# Fitting a nanobody to the helix and strand face of a DUF1330 protein

The chemical problem here is a mixed surface. On this DUF1330 domain-containing protein from Flavobacteriaceae, a helix lies beside a stretch of β-strand, presenting methionines and an isoleucine among lysines and a glutamate. A binder has to cover the greasy parts while accommodating the charges and backbone groups around them.

Target sequence: MGSNTKETDRQFILKHLEAKSHTEINTEQLRAFSLLPMDKPVVMLNLLKFKETVIETGLTGAESYKNYMKAAMPYFQKANAEILYMGKPQRTLIGPENETLWDKILLIKYNTVADFLGMVKAEGYPSHLRDQALLDSRLIQCD

Starting nanobody: QVQLVESGGGLVQPGRSLRLSCAASGYTSDIPLWAWYRQAPGKQRELVASIDNSDETNYADSVKGRFTISRDNGKNTVYLQMNSLKPEDTAVYYCNVNLKRYWGQGTQVTVSS

Structure prediction before any mutation:
Amino acid sequence: MGSNTKETDRQFILKHLEAKSHTEINTEQLRAFSLLPMDKPVVMLNLLKFKETVIETGLTGAESYKNYMKAAMPYFQKANAEILYMGKPQRTLIGPENETLWDKILLIKYNTVADFLGMVKAEGYPSHLRDQALLDSRLIQCD
Amino acid sequence: QVQLVESGGGLVQPGRSLRLSCAASGYTSDIPLWAWYRQAPGKQRELVASIDNSDETNYADSVKGRFTISRDNGKNTVYLQMNSLKPEDTAVYYCNVNLKRYWGQGTQVTVSS
């Protein structure tokens, strides 16, 4: 009874955290994406914010993301992934005043929707290593 | 057609240095990710070093402090400076662009007395 206010505060904090941190694919958007022509080329923008420390391993988020990339390499190759840009953002010229910079940007072209879907659905694709490294992320279809 | 041409390999004594180069042609924009890989006889090809659009680098633990990757956008070329070479560094070194997508033919580095 006396914890009802604490429960409400906890629920508010959890909802706020969930609204601010995104590392996994949105199911509704994936469903819509999967209805696209399978032979359509796609370009994906990745915006990445690394954890300071990954509790499970003691590594930094940046180190853990490098481990994810190493493990994911065979899947990127099979998906015909081509990096168009990979780098660290330098400055936000227009944006919210309090927003911190993303730590890394990847712009990746896949030959087709089917290639991308095949990668993310592949058995053994290391999505857990990616999610573990990231405090927050965006994965945005650009075309 | 993307082509990568490595050079600078050779036979050297332990403790000496070599500088590898890889020139790219046929890529339509700045190369977003350069890498050097190596493959010793009987072993799997392994990443040695990489450098991205922001000059952020990554090195294998076995070469940290001894090897330096750098790039020259004006020449569309990546370099690997290899100092304090050891017999364990003996391998064919491959230039790579874009997460194993484009490869050179490789250049042999042999470190031997």

Residues are numbered sequentially along each chain, without an antibody numbering scheme. Every structure and effect below is computed, and none is measured.

In the starting model, the nanobody's CDR1 and CDR2 lie along target residues I83 to K88, while CDR3 reaches E82, I83 and the helix around M73. Each step is compared with the parent sequence, meaning the best design up to that point.

## Step 1: N53D

The N53D binder is predicted to bind more weakly than the parent sequence. In the parent, N53 in CDR2 rests against target Y85 and M86 and hydrogen bonds to the M86 backbone. The variant has no reliable docked structure, so its contacts are unknown. Aspartate keeps the shape of asparagine but trades a hydrogen bond donor for a negative charge, which may be a poor match for this stretch of backbone.

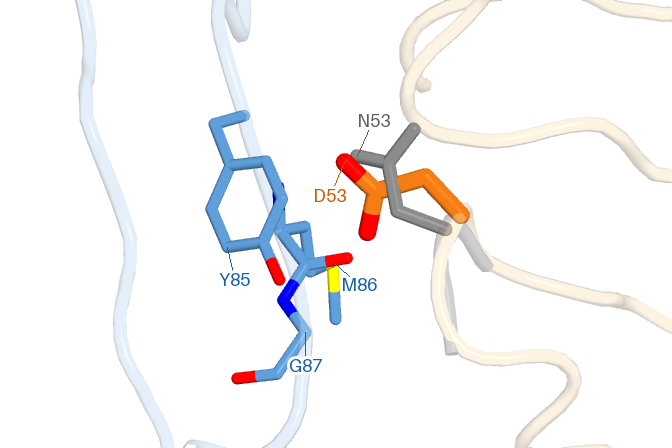
N53D near target Y85, M86 and G87, with the variant overlaid on the parent's pose, the old side chain in gray, the new one in orange and target residues in blue. In every panel, a dashed line is a polar contact in that particular model; the discussion ignores those that don't recur across predictions.

## Step 2: P32F and L33T

P32F with L33T likely disfavors complex formation, according to the prediction. Both positions are in CDR1, where P32 touches target I83, L84 and Y85, and L33 touches M86. The model cannot place the variant with confidence. One side chain grows while its neighbor becomes smaller and more polar, and this step cannot separate the two effects.

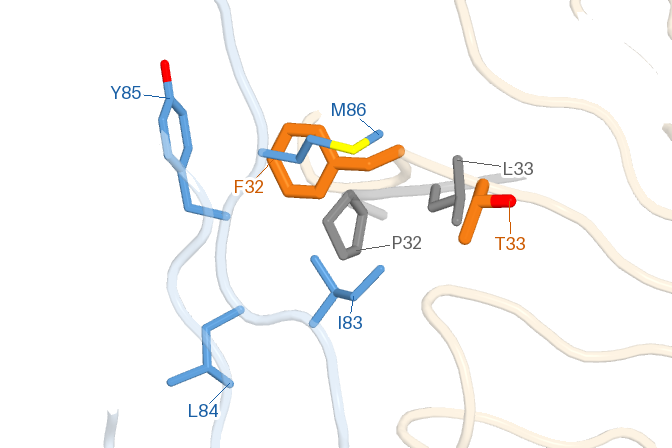
P32F and L33T beside target I83, L84, Y85 and M86.

## Step 3: S54E

With S54E, the binder is expected to bind less tightly. S54 in CDR2 sits against target G87 and K88 and hydrogen bonds to the K88 backbone. Glutamate gives this up for a salt bridge with target K104, and the pose shifts. Binder D52 loses its own bridge to K104 and L33 leaves M86, although Y37 gains a hydrogen bond to target Q77. My reading is that the new charge merely replaces an existing pairing, at the cost of a close backbone fit.

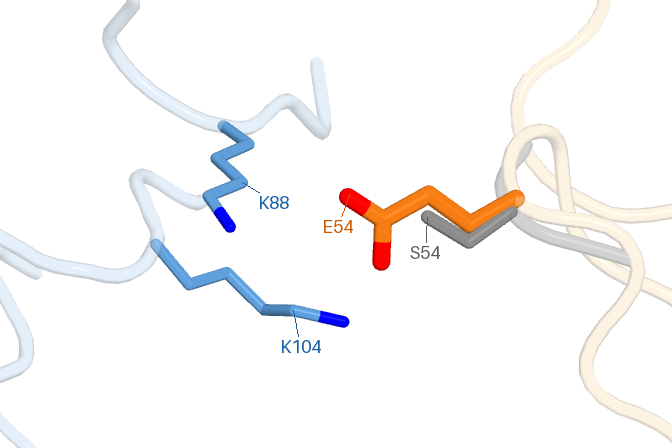
S54E with target K88 and K104, the parent overlaid on the variant's pose.

## Step 4: N53F and S54R

On a quick pass, N53F with S54R seems to hurt predicted binding badly. Both original CDR2 residues hydrogen bond to target backbone, at M86 and K88 respectively. No dependable pose emerges for the variant. Two bulky side chains may crowd this close approach, and arginine adds positive charge near target lysines, but neither mutation can be blamed individually.

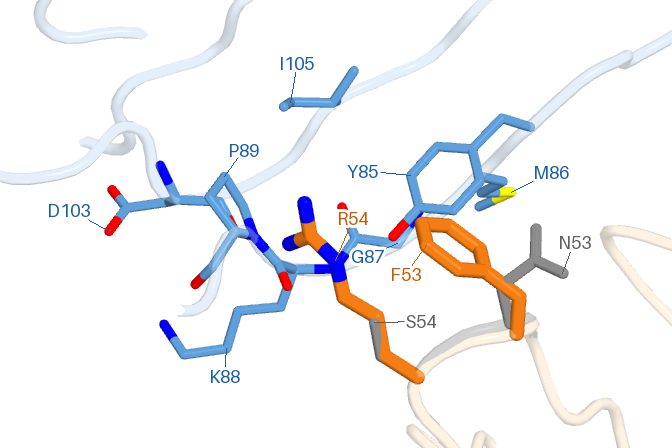
N53F and S54R, overlaid on the parent's pose, near target Y85 to P89, D103 and I105.

## Step 5: N98Y

N98Y appears to impair modelled binding severely. N98 in CDR3 contacts target E82 and I83 and hydrogen bonds to the I83 backbone. Where the tyrosine variant would sit is uncertain. A rigid ring may be ill suited to a spot next to an acidic side chain and a polar strand edge.

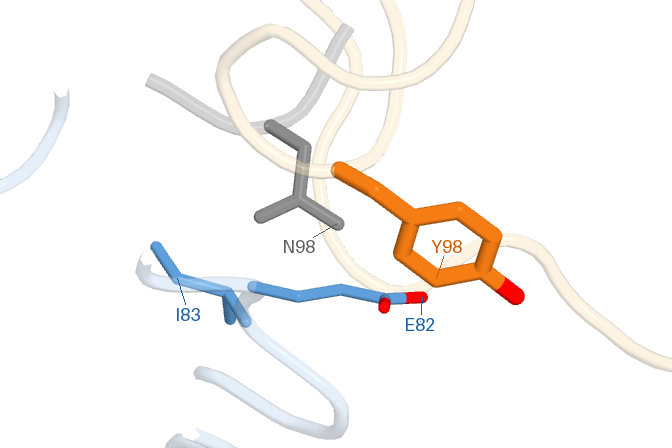
N98Y next to target E82 and I83.

## Step 6: E56Y

The E56Y binder is computed to bind far more weakly than the parent sequence. E56 in CDR2 lies against target K88 and forms a salt bridge with K104. The variant's placement is unresolved, but a neutral tyrosine cannot make that bridge. This suggests that the negative charge matters here.

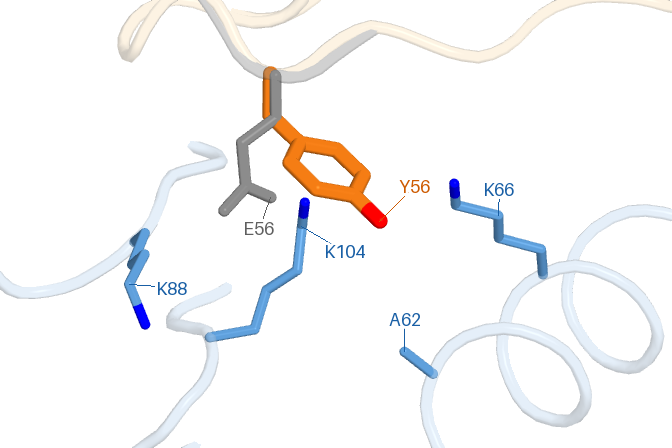
E56Y, overlaid on the parent's pose, among target A62, K66, K88 and K104.

## Step 7: L33T

L33T alone likely disfavors the modelled complex. L33 makes a hydrophobic contact with target M86, and the variant again lacks a trustworthy pose. Threonine is shorter and carries a hydroxyl, so it probably covers methionine less well. Since this mutation is unfavorable by itself, step 2 is no evidence against an aromatic residue at position 32.

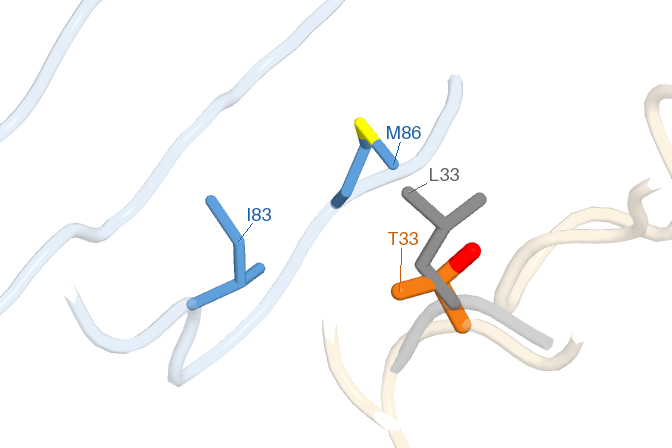
L33T beside target I83 and M86.

## Step 8: P32Y

With P32Y, the binder is expected to bind far more tightly. Tyrosine keeps the proline's contacts with target I83, L84 and Y85 and extends them to M86. The pose also shifts: binder L47 meets target M73, and binder T57 and N58 form hydrogen bonds with K66. Meanwhile, binder N53 loses its contact with Y85 and its hydrogen bonds to M86.

The ring plausibly covers more of the strand, but the gain may owe as much to the new seating against the helix. P32Y joins the parent sequence.

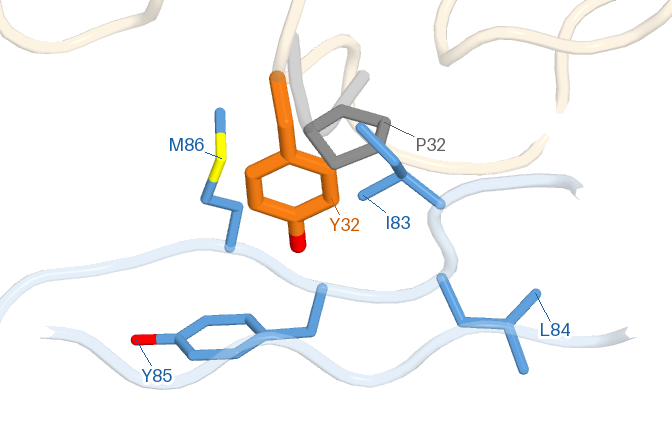
P32Y along target I83, L84, Y85 and M86.

## Step 9: S50F and N96S

At first pass, S50F with N96S seems to hurt predicted binding. S50 in CDR2 only grazes target M73, whereas phenylalanine rests against both K70 and M73. In CDR3, N96 hydrogen bonds to target Q77, and serine makes no consistent contact.

Elsewhere, binder E56 gains a salt bridge with target K66, but the hydrogen bonds from binder T57 to K66 and from Y27 to E82 disappear. Lost polar contacts may outweigh the added packing, though either mutation could be responsible.

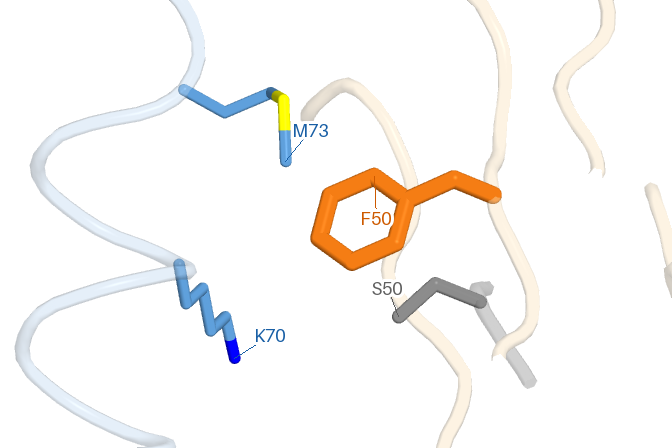
S50F facing target K70 and M73.

## Step 10: L33F and N98R

L33F with N98R appears to improve predicted binding to the target. In the current parent, L33 touches target I83 and M86. Phenylalanine keeps both and also reaches M73, spanning strand and helix. R98 retains the asparagine's backbone hydrogen bond with I83 and adds a salt bridge to target E82.

Binder N53 regains its backbone pairing with M86 and S54 bonds to the K88 backbone, while Y32 lets go of I83 and M86. Both mutations make chemical sense, one covering hydrophobic surface and the other pairing a charge, but the credit cannot be divided. Both are carried forward.

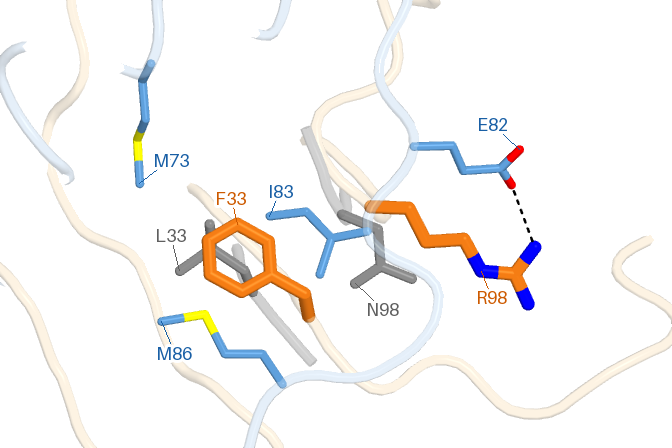
L33F and N98R with target M73, E82, I83 and M86.

## Step 11: F33M and N58D

The binder with F33M and N58D is predicted to bind far more weakly than the parent sequence. F33 spans target M73, I83 and M86, while N58 in CDR2 lies against K66 and K70 and hydrogen bonds to the K66 backbone. The model finds no convincing arrangement for the variant.

Methionine lacks the ring's broad face. Aspartate might look attractive near lysines, but its side chain cannot donate a hydrogen bond to a backbone carbonyl. Either change could contribute.

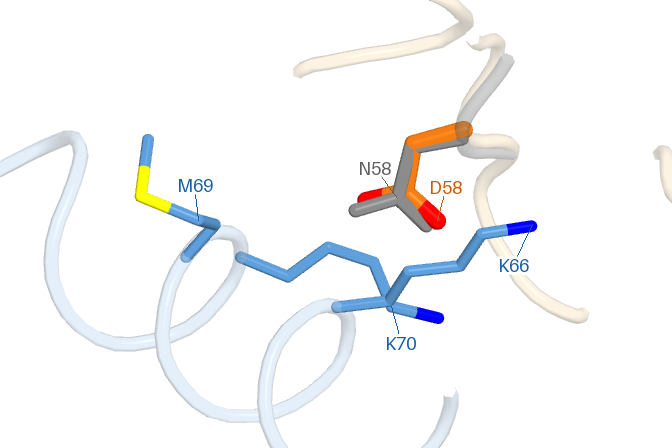
N58D, overlaid on the parent's pose, near target K66, M69 and K70.

## Step 12: F33L and R101N

F33L with R101N likely disfavors complex formation, by a large predicted margin. Returning to leucine keeps target I83 and M86 but gives up M73. In CDR3, N101 preserves the arginine's interactions with target Q77 but loses its hydrogen bond to N80.

Binder K100 gains a salt bridge with E82, but the D52 bridge to K104 and the N53 backbone pairing with M86 are lost. The result fits a preference for phenylalanine at 33, although R101N keeps it from being a clean test.

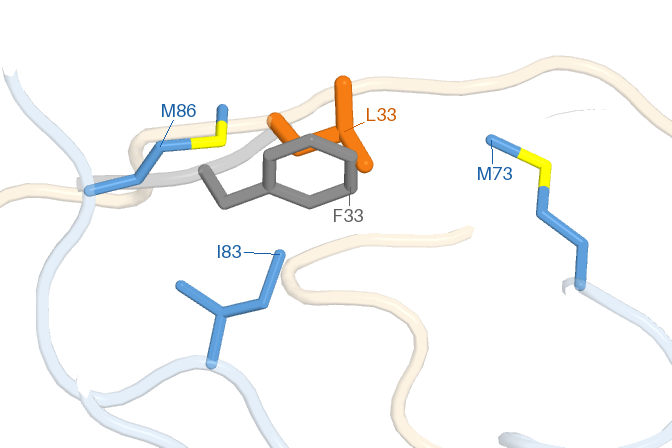
F33L beside target M73, I83 and M86.

## Step 13: S50Y

With S50Y, the binder is expected to bind more tightly. Where serine hardly reaches target M73, tyrosine contacts M69, M73 and M86. The only loss is binder L47's contact with M73. Methionines pack well against aromatic rings, so the tyrosine probably fills space that serine leaves open.

Phenylalanine in step 9 came with N96S and a different parent, so comparing the two does not show that the hydroxyl is needed. S50Y enters the parent sequence.

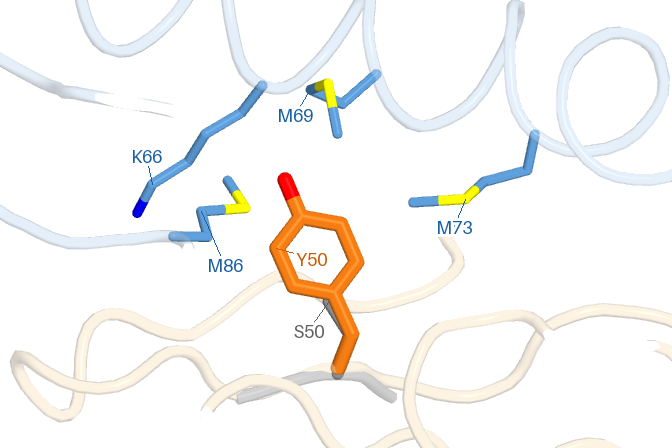
S50Y among target K66, M69, M73 and M86.

## Step 14: R98Y

A quick look at R98Y suggests that it hurts predicted binding badly. Tyrosine retains the backbone hydrogen bond and packing with target I83, but all contact with E82 goes, including the salt bridge. Binder F33 also loses M73, and R101 loses Q77, which binder Y37 now hydrogen bonds instead.

Tyrosine has now fared poorly here in place of both asparagine and arginine. I infer that this position suits a nonaromatic polar side chain able to lie alongside E82.

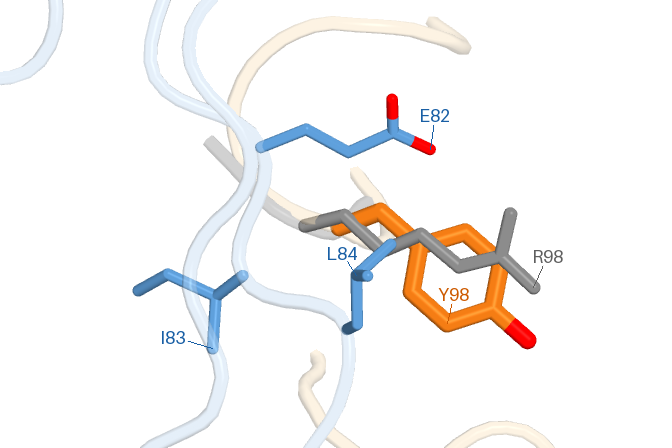
R98Y next to target E82, I83 and L84.

## Step 15: S54W

S54W appears to impair binding in the model. Tryptophan lies against target K88 and Q90 but forfeits the serine's hydrogen bond to the K88 backbone, and binder N53 loses contact with Y85. Together with the glutamate and arginine variants, this suggests that a small residue fits the spot better than a large one.

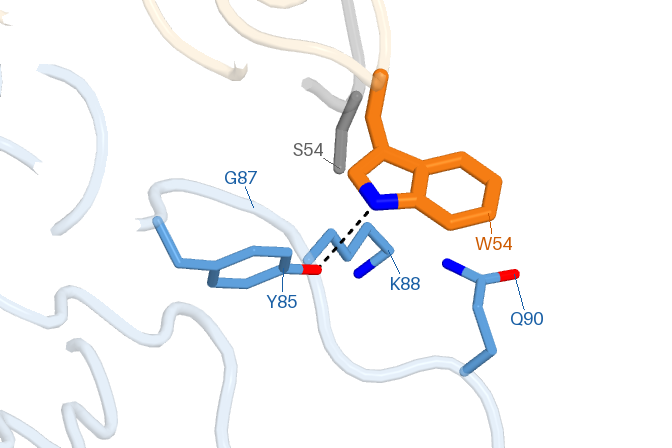
S54W near target Y85, G87, K88 and Q90.

## The resulting design

The best design is the one from step 13, carrying P32Y, L33F, S50Y and N98R. It is predicted to bind far more strongly than the starting nanobody, and its modelled interface is confident.

Final sequence: QVQLVESGGGLVQPGRSLRLSCAASGYTSDIYFWAWYRQAPGKQRELVAYIDNSDETNYADSVKGRFTISRDNGKNTVYLQMNSLKPEDTAVYYCNVRLKRYWGQGTQVTVSS

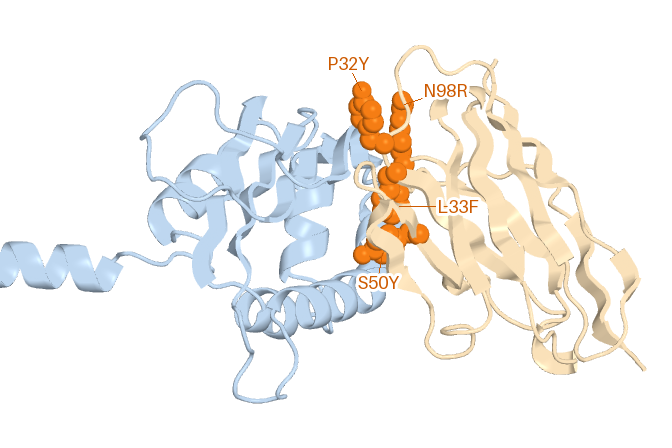
The whole final complex, with the target in pale blue, the binder in pale orange and the side chains that differ from the start as orange spheres.

## What this target wants from a binder

The predictions favor aromatic coverage of the hydrophobic center. Binder F33 and Y50 together cover target M69, M73, I83 and M86, while Y32 rests against Y85. Binder L99, never varied here, adds aliphatic contact with M73, F76 and I83.

Around that center, they favor matched charges and backbone hydrogen bonds. Binder R98 pairs with target E82, and D52 and E56 pair with K104. Binder N53 and S54 follow the target backbone at M86 and K88, with a neutral amide preferred at 53 and a small hydroxyl side chain at 54. Binder N58 and R101 hydrogen bond to the helix and the loop after it, though they were only changed alongside other mutations.

The predictions argue against threonine at 33, aspartate at 53, larger residues at 54, and tyrosine at 56 or 98. Added bulk is best placed over this target's nonpolar surface, where it does not displace a salt bridge or a side chain's hydrogen bond to the backbone.